The target was the PTS lactose/cellobiose transporter subunit IIA from an unclassified Faecalibacterium.

Target sequence: MTEEMESILCELISAAGAARSSYIGAIQAAKTGQGDPAALMAEGDKYFEQAHDFHHDLLTKEGEGESQPVTLFAVHVEDQMMCAETFRILAQEFIDLYQSRDKK

Starting nanobody, numbered sequentially along its chain: QVQLVESGGGLVQAGGSLRLSCAASGSIANANGAGWYRQAPGKQRELVAAIDSEGFTYYADSVKGRFTISRDNAKNTVYLQMNSLKPGDTAVYYCNLIIFGGGERHNYWGQGTQVTVSS

The predicted pose of the binder on its target:
């Protein structure tokens, strides 16, 4: 794995983690009634977009013929991307659920 | 806005140990990533070790098994324990924090601390 690809992976995992934290924060805001769930979802989307941009850079470099062994670091980074996407979907469902309970 | 101050560098004989510290002026509990980079004269800066917000660690192959990164949120400090030092570890070591806030990515760097390993 090249040094540039290692740096991209560090940026990617950091951005994915930030997105996930924002989505979890949105759930907590909806649960407690403190904060703005929609603003936290939007903030998470900005971080997820950055993670996606880093992921695209990584795929571009791999497509340029830089064959690399699969490492635990790379697998962990991909797992964090999937976790962020999952929390994006579930956070919206939890927000809708909490808000439907408050309308009664 | 976040200031990083590295310490713990110096001159050490091969086989020796050093512990680098990176003290942050604000809370690192919100840092999404932390890392140590190094740059030897005439070489590109390279990632040495990284730790994410969940505690997952990454190490460059050249230091794996010898270096340990850690973070202490209570002290707002990131550490690099360097054991079994080799002359090839001679470099300026830089601390890095990645903090996301307000929809923006912020990278903070320290001034660097010199590590010199003599044979």
């Amino acid at each position: 794995m090249t040094e540039e690809m290692e740096s991209i992976l560090c940026e990617l995992i950091s951005a994915a983690g930030a997105a996930r934290s924002s989505y979890i924060g949105a759930i907590q805001a909806a649960k407690t009634g403190q904060g703005d769930p929609a603003a936290l979802m939007a903030e998470g989307d900005k971080y997820f977009e950055q993670a996606h941009d880093f992921h695209h850079d990584l795929l571009t470099k791999e497509g340029e013929g830089e064959s690399q062994p699969v490492t635990l670091f790379a697998v962990h980074v991909e797992d964090q991307m999937m976790c962020a996407e999952t929390f994006r979907i579930l956070a919206q469902e939890f927000i809708d659920l909490y808000q439907s309970r408050d309308k009664k | 806005q976040v200031q990083l101050v590295e310490s713990g560098g110096g001159l050490v004989q091969a086989g020796g140990s050093l512990r680098l510290s990176c003290a942050a002026s604000g809370s690192i509990a919100n840092a999404n990533g932390a890392g140590w980079y190094r740059q030897a004269p005439g070489k590109q800066r390279e990632l040495v070790a990284a730790i994410d917000s969940e505690g997952f660690t990454y190490y460059a192959d050249s230091v794996k098994g010898r270096f340990t990164i850690s973070r202490d949120n209570a002290k707002n400090t990131v550490y690099l324990q360097m054991n079994s030092l080799k002359p090839g570890d001679t470099a300026v070591y830089y601390c890095n924090l990645i903090i996301f806030g307000g929809g923006e990515r912020h990278n903070y760097w320290g001034q660097g601390t010199q590590v010199t390993v003599s044979s």

All structures were computed, and every verdict on binding was drawn from those predictions rather than from measurement.

The first variant changed Gly101 to Ala in CDR3 of the nanobody and was predicted to be helpful. With either residue, the backbone at this position hydrogen-bonded to target Tyr47, while the binder's framework residue Glu46 lost a backbone hydrogen bond to target Glu3. These contacts did not explain the gain. Ala101 entered the baseline, the best design so far.

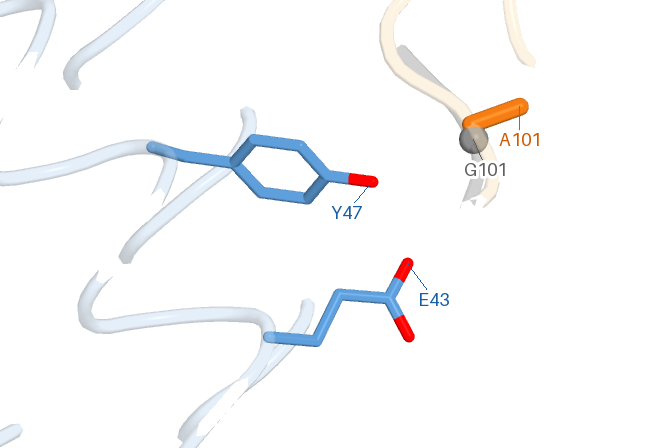
Gly101 to Ala beside target Glu43 and Tyr47, with the old side chain in gray, the new one in orange and the target's residues in blue. Each close-up shows one of several predicted models, with close polar atoms joined by dashes; the description keeps to bonds found in a majority of the models.

Mutating Phe100 to Lys together with Ala101 to Ile was predicted to be very harmful. Phe100 had rested against target Ser14, Ala15, Ala18 and Tyr47, and the variant could not be placed reliably on the target. A charge on this uncharged patch or a branched side chain in the loop may have been responsible, and neither mutation was kept.

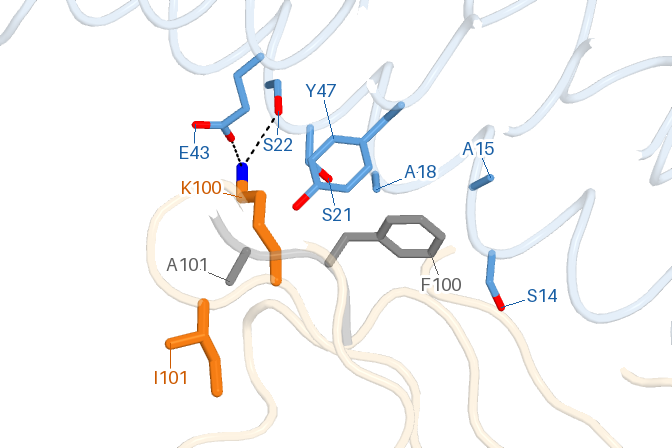
Phe100 to Lys and Ala101 to Ile, with target Ser14, Ala15, Ala18 and Tyr47.

In CDR1, the pairing of Asn32 to Ser and Gly33 to Leu was predicted to be helpful. Ser32 gave up Asn32's contact with target Ala18 but stayed against Ser14, hydrogen-bonding to its backbone. Where Gly33 had only grazed Ser14, Leu33 reached target Cys10 and Ile13, and the binder's Phe56 also gained contact with target Leu72. The added nonpolar packing plausibly outweighed a few contacts lost in CDR3, although the credit could not be divided between the mutations. Both were carried forward.

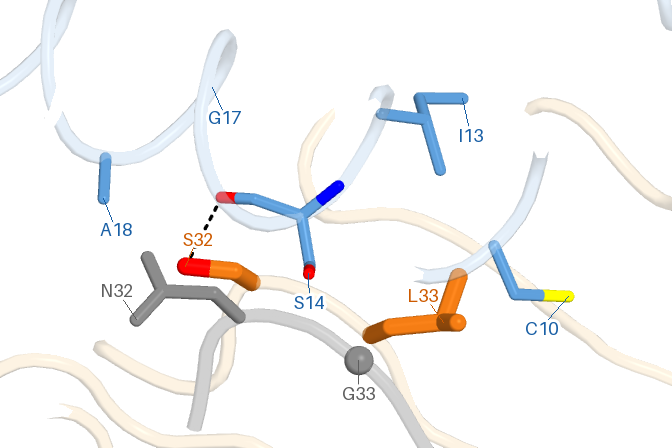
Asn32 to Ser and Gly33 to Leu, with target Cys10, Ile13, Ser14 and Ala18.

Phe100 to Gln, made alone in CDR3, was also predicted to be helpful. Glutamine kept the ring's contacts with target Ala18 and Tyr47 but left Ser14 and Ala15. New hydrogen bonds formed around it, from the binder's Ser32 and Arg105 to target Ser14 and from the Gly103 backbone to target Gln50. The slimmer, neutral side chain may have given its neighbours room to make these bonds. Gln100 joined the baseline.

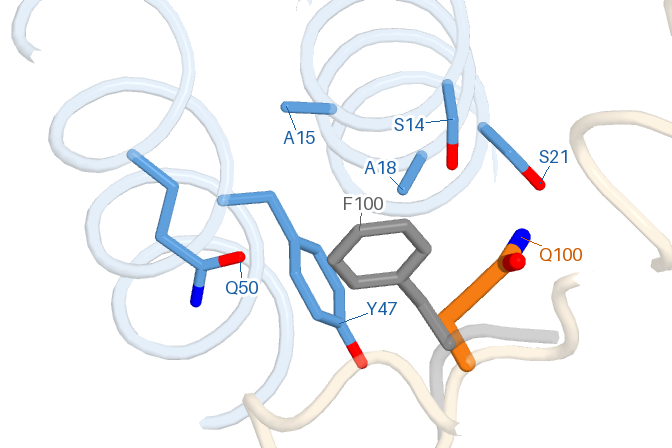
Phe100 to Gln, with target Ser14, Ala15, Ala18, Tyr47 and Gln50.

Further along CDR3, Gly102 to Ser was predicted to be harmful. Both residues made the same backbone hydrogen bond to target Glu43, so the contacts offered no explanation. The loop may have needed a backbone shape that glycine adopts more easily, and Gly102 was retained.

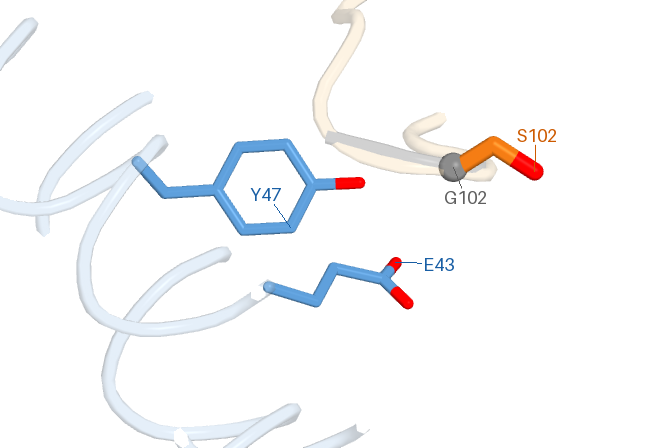
Gly102 to Ser, with target Glu43 and Tyr47.

A variant combining Ser32 to Asn with Arg105 to Lys was predicted to be strongly harmful. In CDR1, Asn32 regained contact with target Ala18 but lacked serine's hydrogen bonds to Ser14. In CDR3, Lys105 preserved the salt bridge to target Glu11, yet lost arginine's hydrogen bonds to Ser14 and Gln50 and its packing against Ala15 and Tyr47. Arginine's flat guanidinium group can engage several partners at once, which lysine's single amine does less readily. Either mutation could have contributed, and the baseline stood.

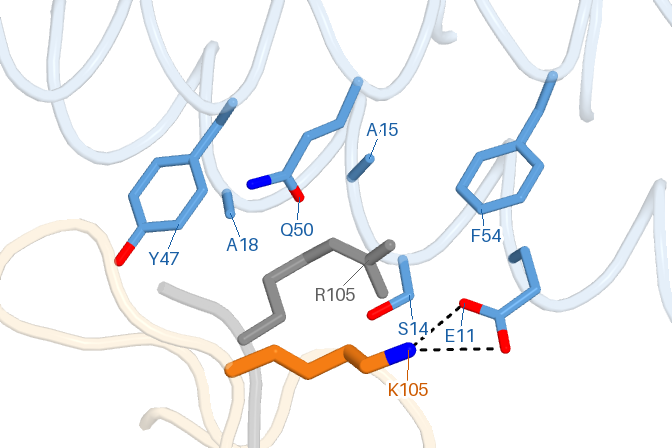
Arg105 to Lys, with target Glu11, Ser14, Ala15, Tyr47 and Gln50.

For Phe56 to Tyr in CDR2 with Gly103 to Asn in CDR3, the predicted effect was severely harmful. Phe56 had packed against target Leu72, Phe73 and His76, and the Gly103 backbone had hydrogen-bonded to target Tyr47 and Gln50. The variant yielded no dependable model of the complex, so it was unclear whether the added hydroxyl or the new side chain in the loop was at fault. Both were discarded.

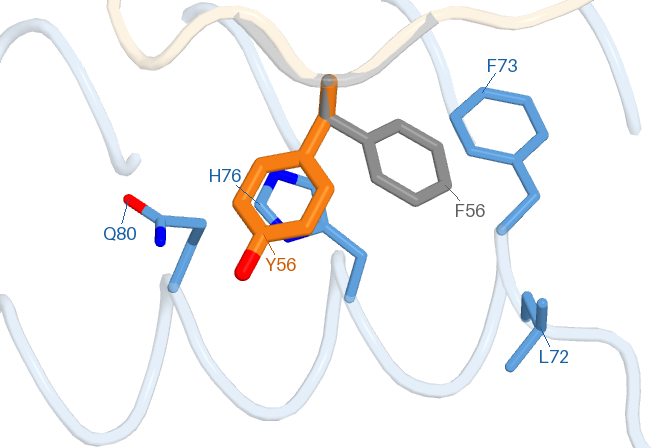
Phe56 to Tyr laid onto the earlier design's pose, with target Leu72, Phe73, His76 and Gln80.

On its own, Phe56 to Leu was predicted to be very harmful. The position of the nanobody on the target again became uncertain. Because leucine is also hydrophobic, the result suggested that target Leu72, Phe73 and His76 called for the breadth and flat face of an aromatic ring. Phe56 stayed.

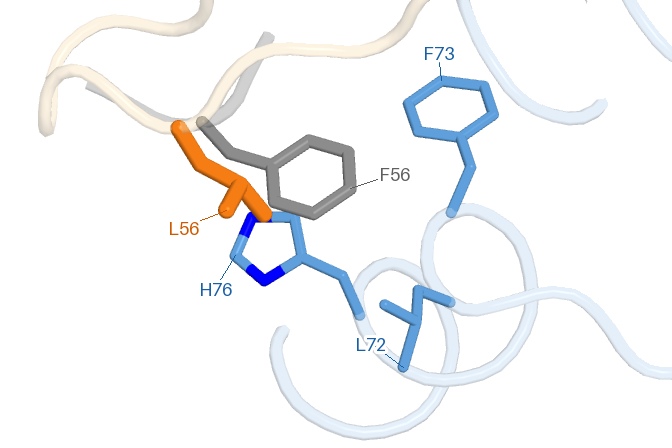
Phe56 to Leu, with target Leu72, Phe73 and His76.

The next variant, Thr57 to Pro in CDR2 with Asn107 to Lys in CDR3, was predicted to be helpful. Asn107 had been at the edge of contact with target Glu11, whereas the longer, positive Lys107 formed a salt bridge to it, alongside that of Arg105. Thr57 had made no consistent contact, and Pro57 only brushed target Phe73, though it may have stiffened its loop. Elsewhere the binder's Tyr58 gained contact with target Met1, and Leu33 lost target Ile13. The salt bridge was a plausible source of the gain, but it was not tested separately. Both mutations passed into the baseline.

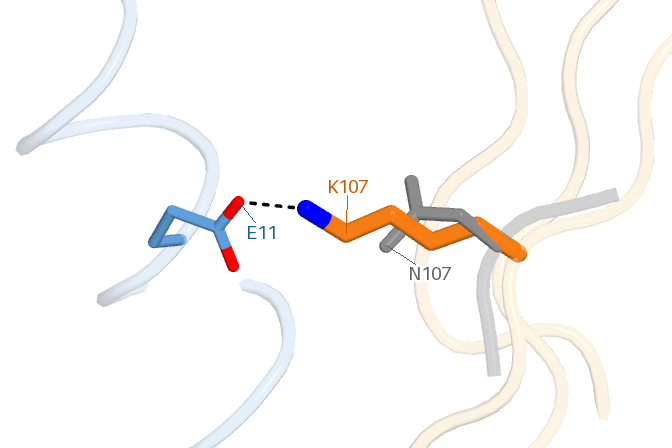
Asn107 to Lys, with target Glu11.

Reverting Ala101 to Gly was predicted to be harmless, leaving the design about level with the baseline. The backbone hydrogen bond to target Tyr47 persisted. Whatever the methyl group had offered earlier, it appeared to matter little in this setting. With nothing gained by the reversal, Ala101 remained.

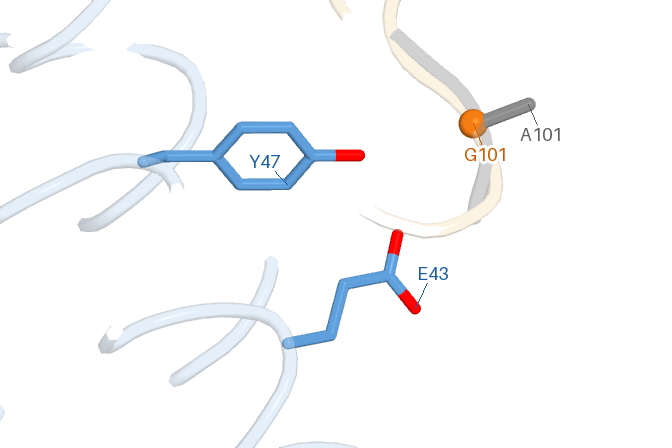
Ala101 to Gly, with target Glu43 and Tyr47.

Leu33 to Ile, an exchange of isomers in CDR1, was predicted to be highly harmful. Leucine had packed against target Cys10, but isoleucine lay against Ser14 instead, and a new contact between the binder's Arg105 and target Phe54 did not compensate. Isoleucine branches next to the backbone and leucine one carbon further out, so shape probably determined which could reach Cys10. Leu33 was kept.

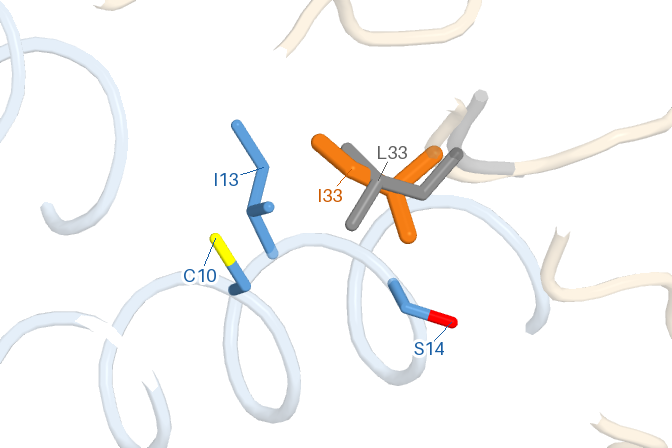
Leu33 to Ile, with target Cys10, Ile13 and Ser14.

In CDR2, Tyr58 to Asn was predicted to be harmful. Asparagine still hydrogen-bonded to target Glu6 and touched Phe73, but it lost the packing that tyrosine had made against Met1 and Glu6. The hydrogen bond alone seemed insufficient without the surface of the ring, and the mutation was dropped.

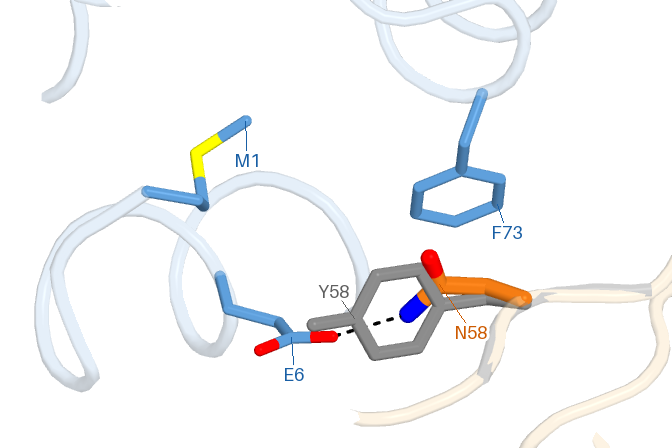
Tyr58 to Asn, with target Met1, Glu6 and Phe73.

The prediction for Gly103 to Asp in CDR3 was likewise harmful. Aspartate packed against target Glu43 and Lys46, forming a salt bridge and a backbone hydrogen bond with the latter, and the binder's Gln100 gained hydrogen bonds to target Ala18 and Ser22. However, position 103 lost its backbone bonds to target Tyr47 and Gln50, Ala101 lost its bond to Tyr47, and Gly102 switched from Glu43 to Tyr47. The side chain had apparently shifted the loop, at a cost that the new contacts did not repay. The baseline kept Gly103.

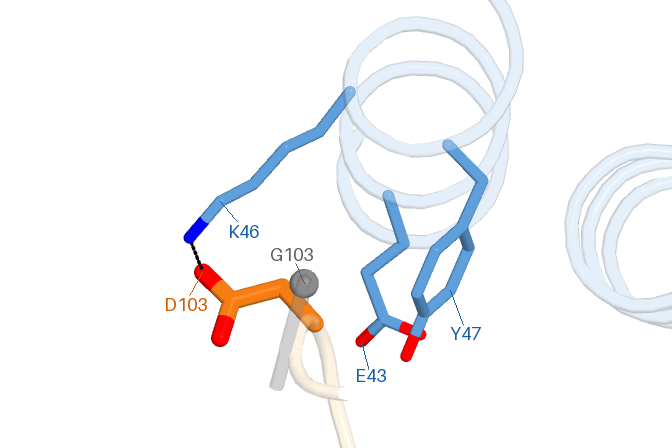
Gly103 to Asp, with target Glu43, Lys46 and Tyr47.

Gly103 to Thr was predicted to be harmful as well, and was set aside. Threonine also lay against target Glu43 and Lys46, without a salt bridge, and the neighbouring binder residues exchanged hydrogen bonds just as they had with aspartate. Since a neutral and an acidic residue caused the same rearrangement, the likelier problem was the presence of a side chain rather than its charge.

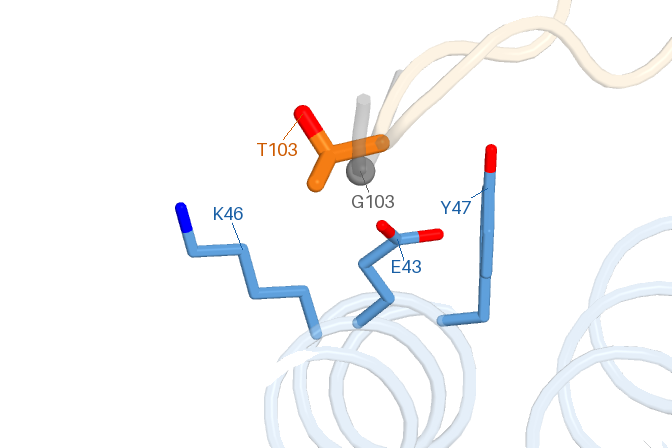
Gly103 to Thr, with target Glu43, Lys46 and Tyr47.

Together, Ser32 to Leu in CDR1 and Phe56 to Ile in CDR2 were predicted to be harmful. Leu32 spread across target Ser14, Gly17 and Ala18 but could not reproduce serine's hydrogen bonds. Ile56 held only target His76, losing Leu72 and Phe73. Although a few contacts appeared elsewhere, CDR3 lost backbone bonds to target Glu43, Tyr47 and Gln50. The cost could not be assigned to either mutation alone, and neither was adopted.

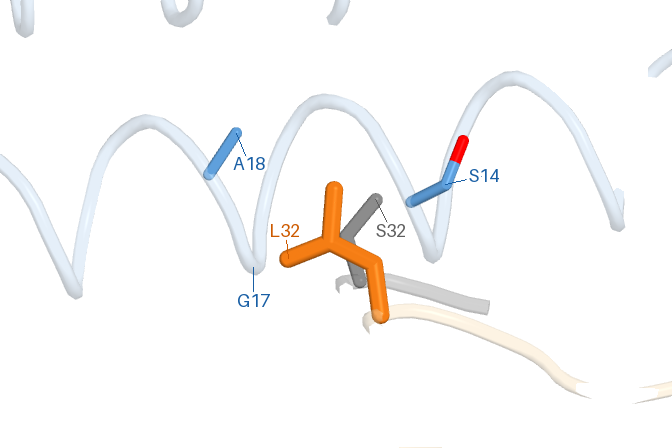
Ser32 to Leu, with target Ser14, Gly17 and Ala18.

Changing Tyr58 to Arg in CDR2 and Glu104 to Leu in CDR3 was predicted to be very harmful. No trustworthy arrangement of the two proteins emerged. Tyr58 had engaged target Met1, Glu6 and Phe73, whereas Glu104 had scarcely reached target Tyr47. Removal of the ring was therefore the more obvious suspect, even though arginine could in principle pair with Glu6, but an effect on the shape of CDR3 could not be excluded. The baseline was unchanged.

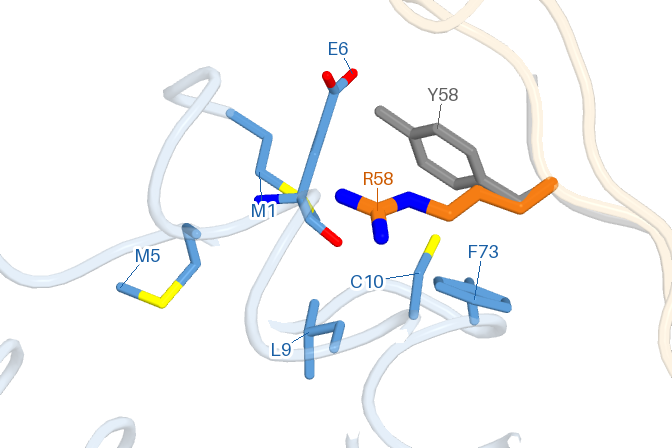
Tyr58 to Arg laid onto the earlier design's pose, with target Met1, Glu6, Cys10 and Phe73.

The double mutation of Phe56 to Leu and Tyr58 to Leu in CDR2 was predicted to be strongly harmful and was not kept. Leu56 touched only target His76, and Leu58 only target Phe73, with no hydrogen bond to Glu6. The binder's Gly102 also lost its bond to target Glu43. As in the earlier variants at these positions, smaller side chains seemed unable to cover the surface spanned by the two rings.

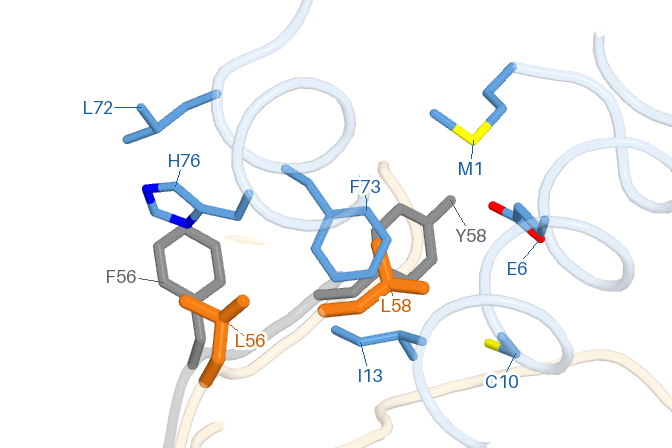
Phe56 to Leu and Tyr58 to Leu, with target Met1, Glu6, Leu72, Phe73 and His76.

The best design overall carried six mutations: Asn32 to Ser, Gly33 to Leu, Thr57 to Pro, Phe100 to Gln, Gly101 to Ala and Asn107 to Lys. It was predicted to bind far better than the starting nanobody, and its interface was modelled with confidence.

Final sequence: QVQLVESGGGLVQAGGSLRLSCAASGSIANASLAGWYRQAPGKQRELVAAIDSEGFPYYADSVKGRFTISRDNAKNTVYLQMNSLKPGDTAVYYCNLIIQAGGERHKYWGQGTQVTVSS

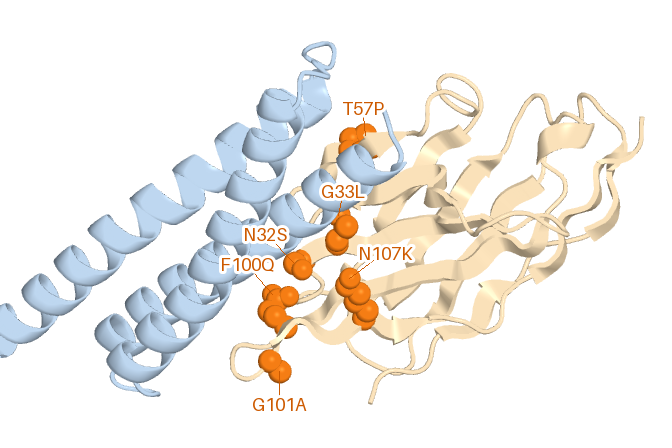
The whole final complex, with the target in pale blue, the binder in pale orange and the side chains that differ from the start as orange spheres.

For this largely helical site, the predictions favored two aromatic residues in CDR2: Phe56 against target Leu72, Phe73 and His76, and Tyr58 against target Met1, Glu6 and Phe73. In CDR1 they favored a small hydrogen-bonding residue, Ser32, at target Ser14, beside a Leu33 shaped to reach target Cys10. In CDR3 they favored a neutral Gln100 against target Ala18 and Tyr47, alanine or glycine at 101, and glycines at 102 and 103, so that the backbone could bond to target Glu43, Tyr47 and Gln50. Target Glu11 was best met by Arg105, which also bonded to Ser14 and Gln50, and by Lys107, whose benefit was seen only together with Pro57. The binder's Asp52 at target Ile13 and His76, Glu54 at target Arg20, and Ile98 at target Ser14 were present in both the starting and final interfaces but were never varied.

The predictions argued against replacing either CDR2 ring, branching next to the backbone at position 33, and adding side chains at 102 or 103, even one that brought a salt bridge. Preserving hydrophobicity or charge was no guarantee of a safe mutation, since the modelled interface appeared to depend just as much on side-chain shape.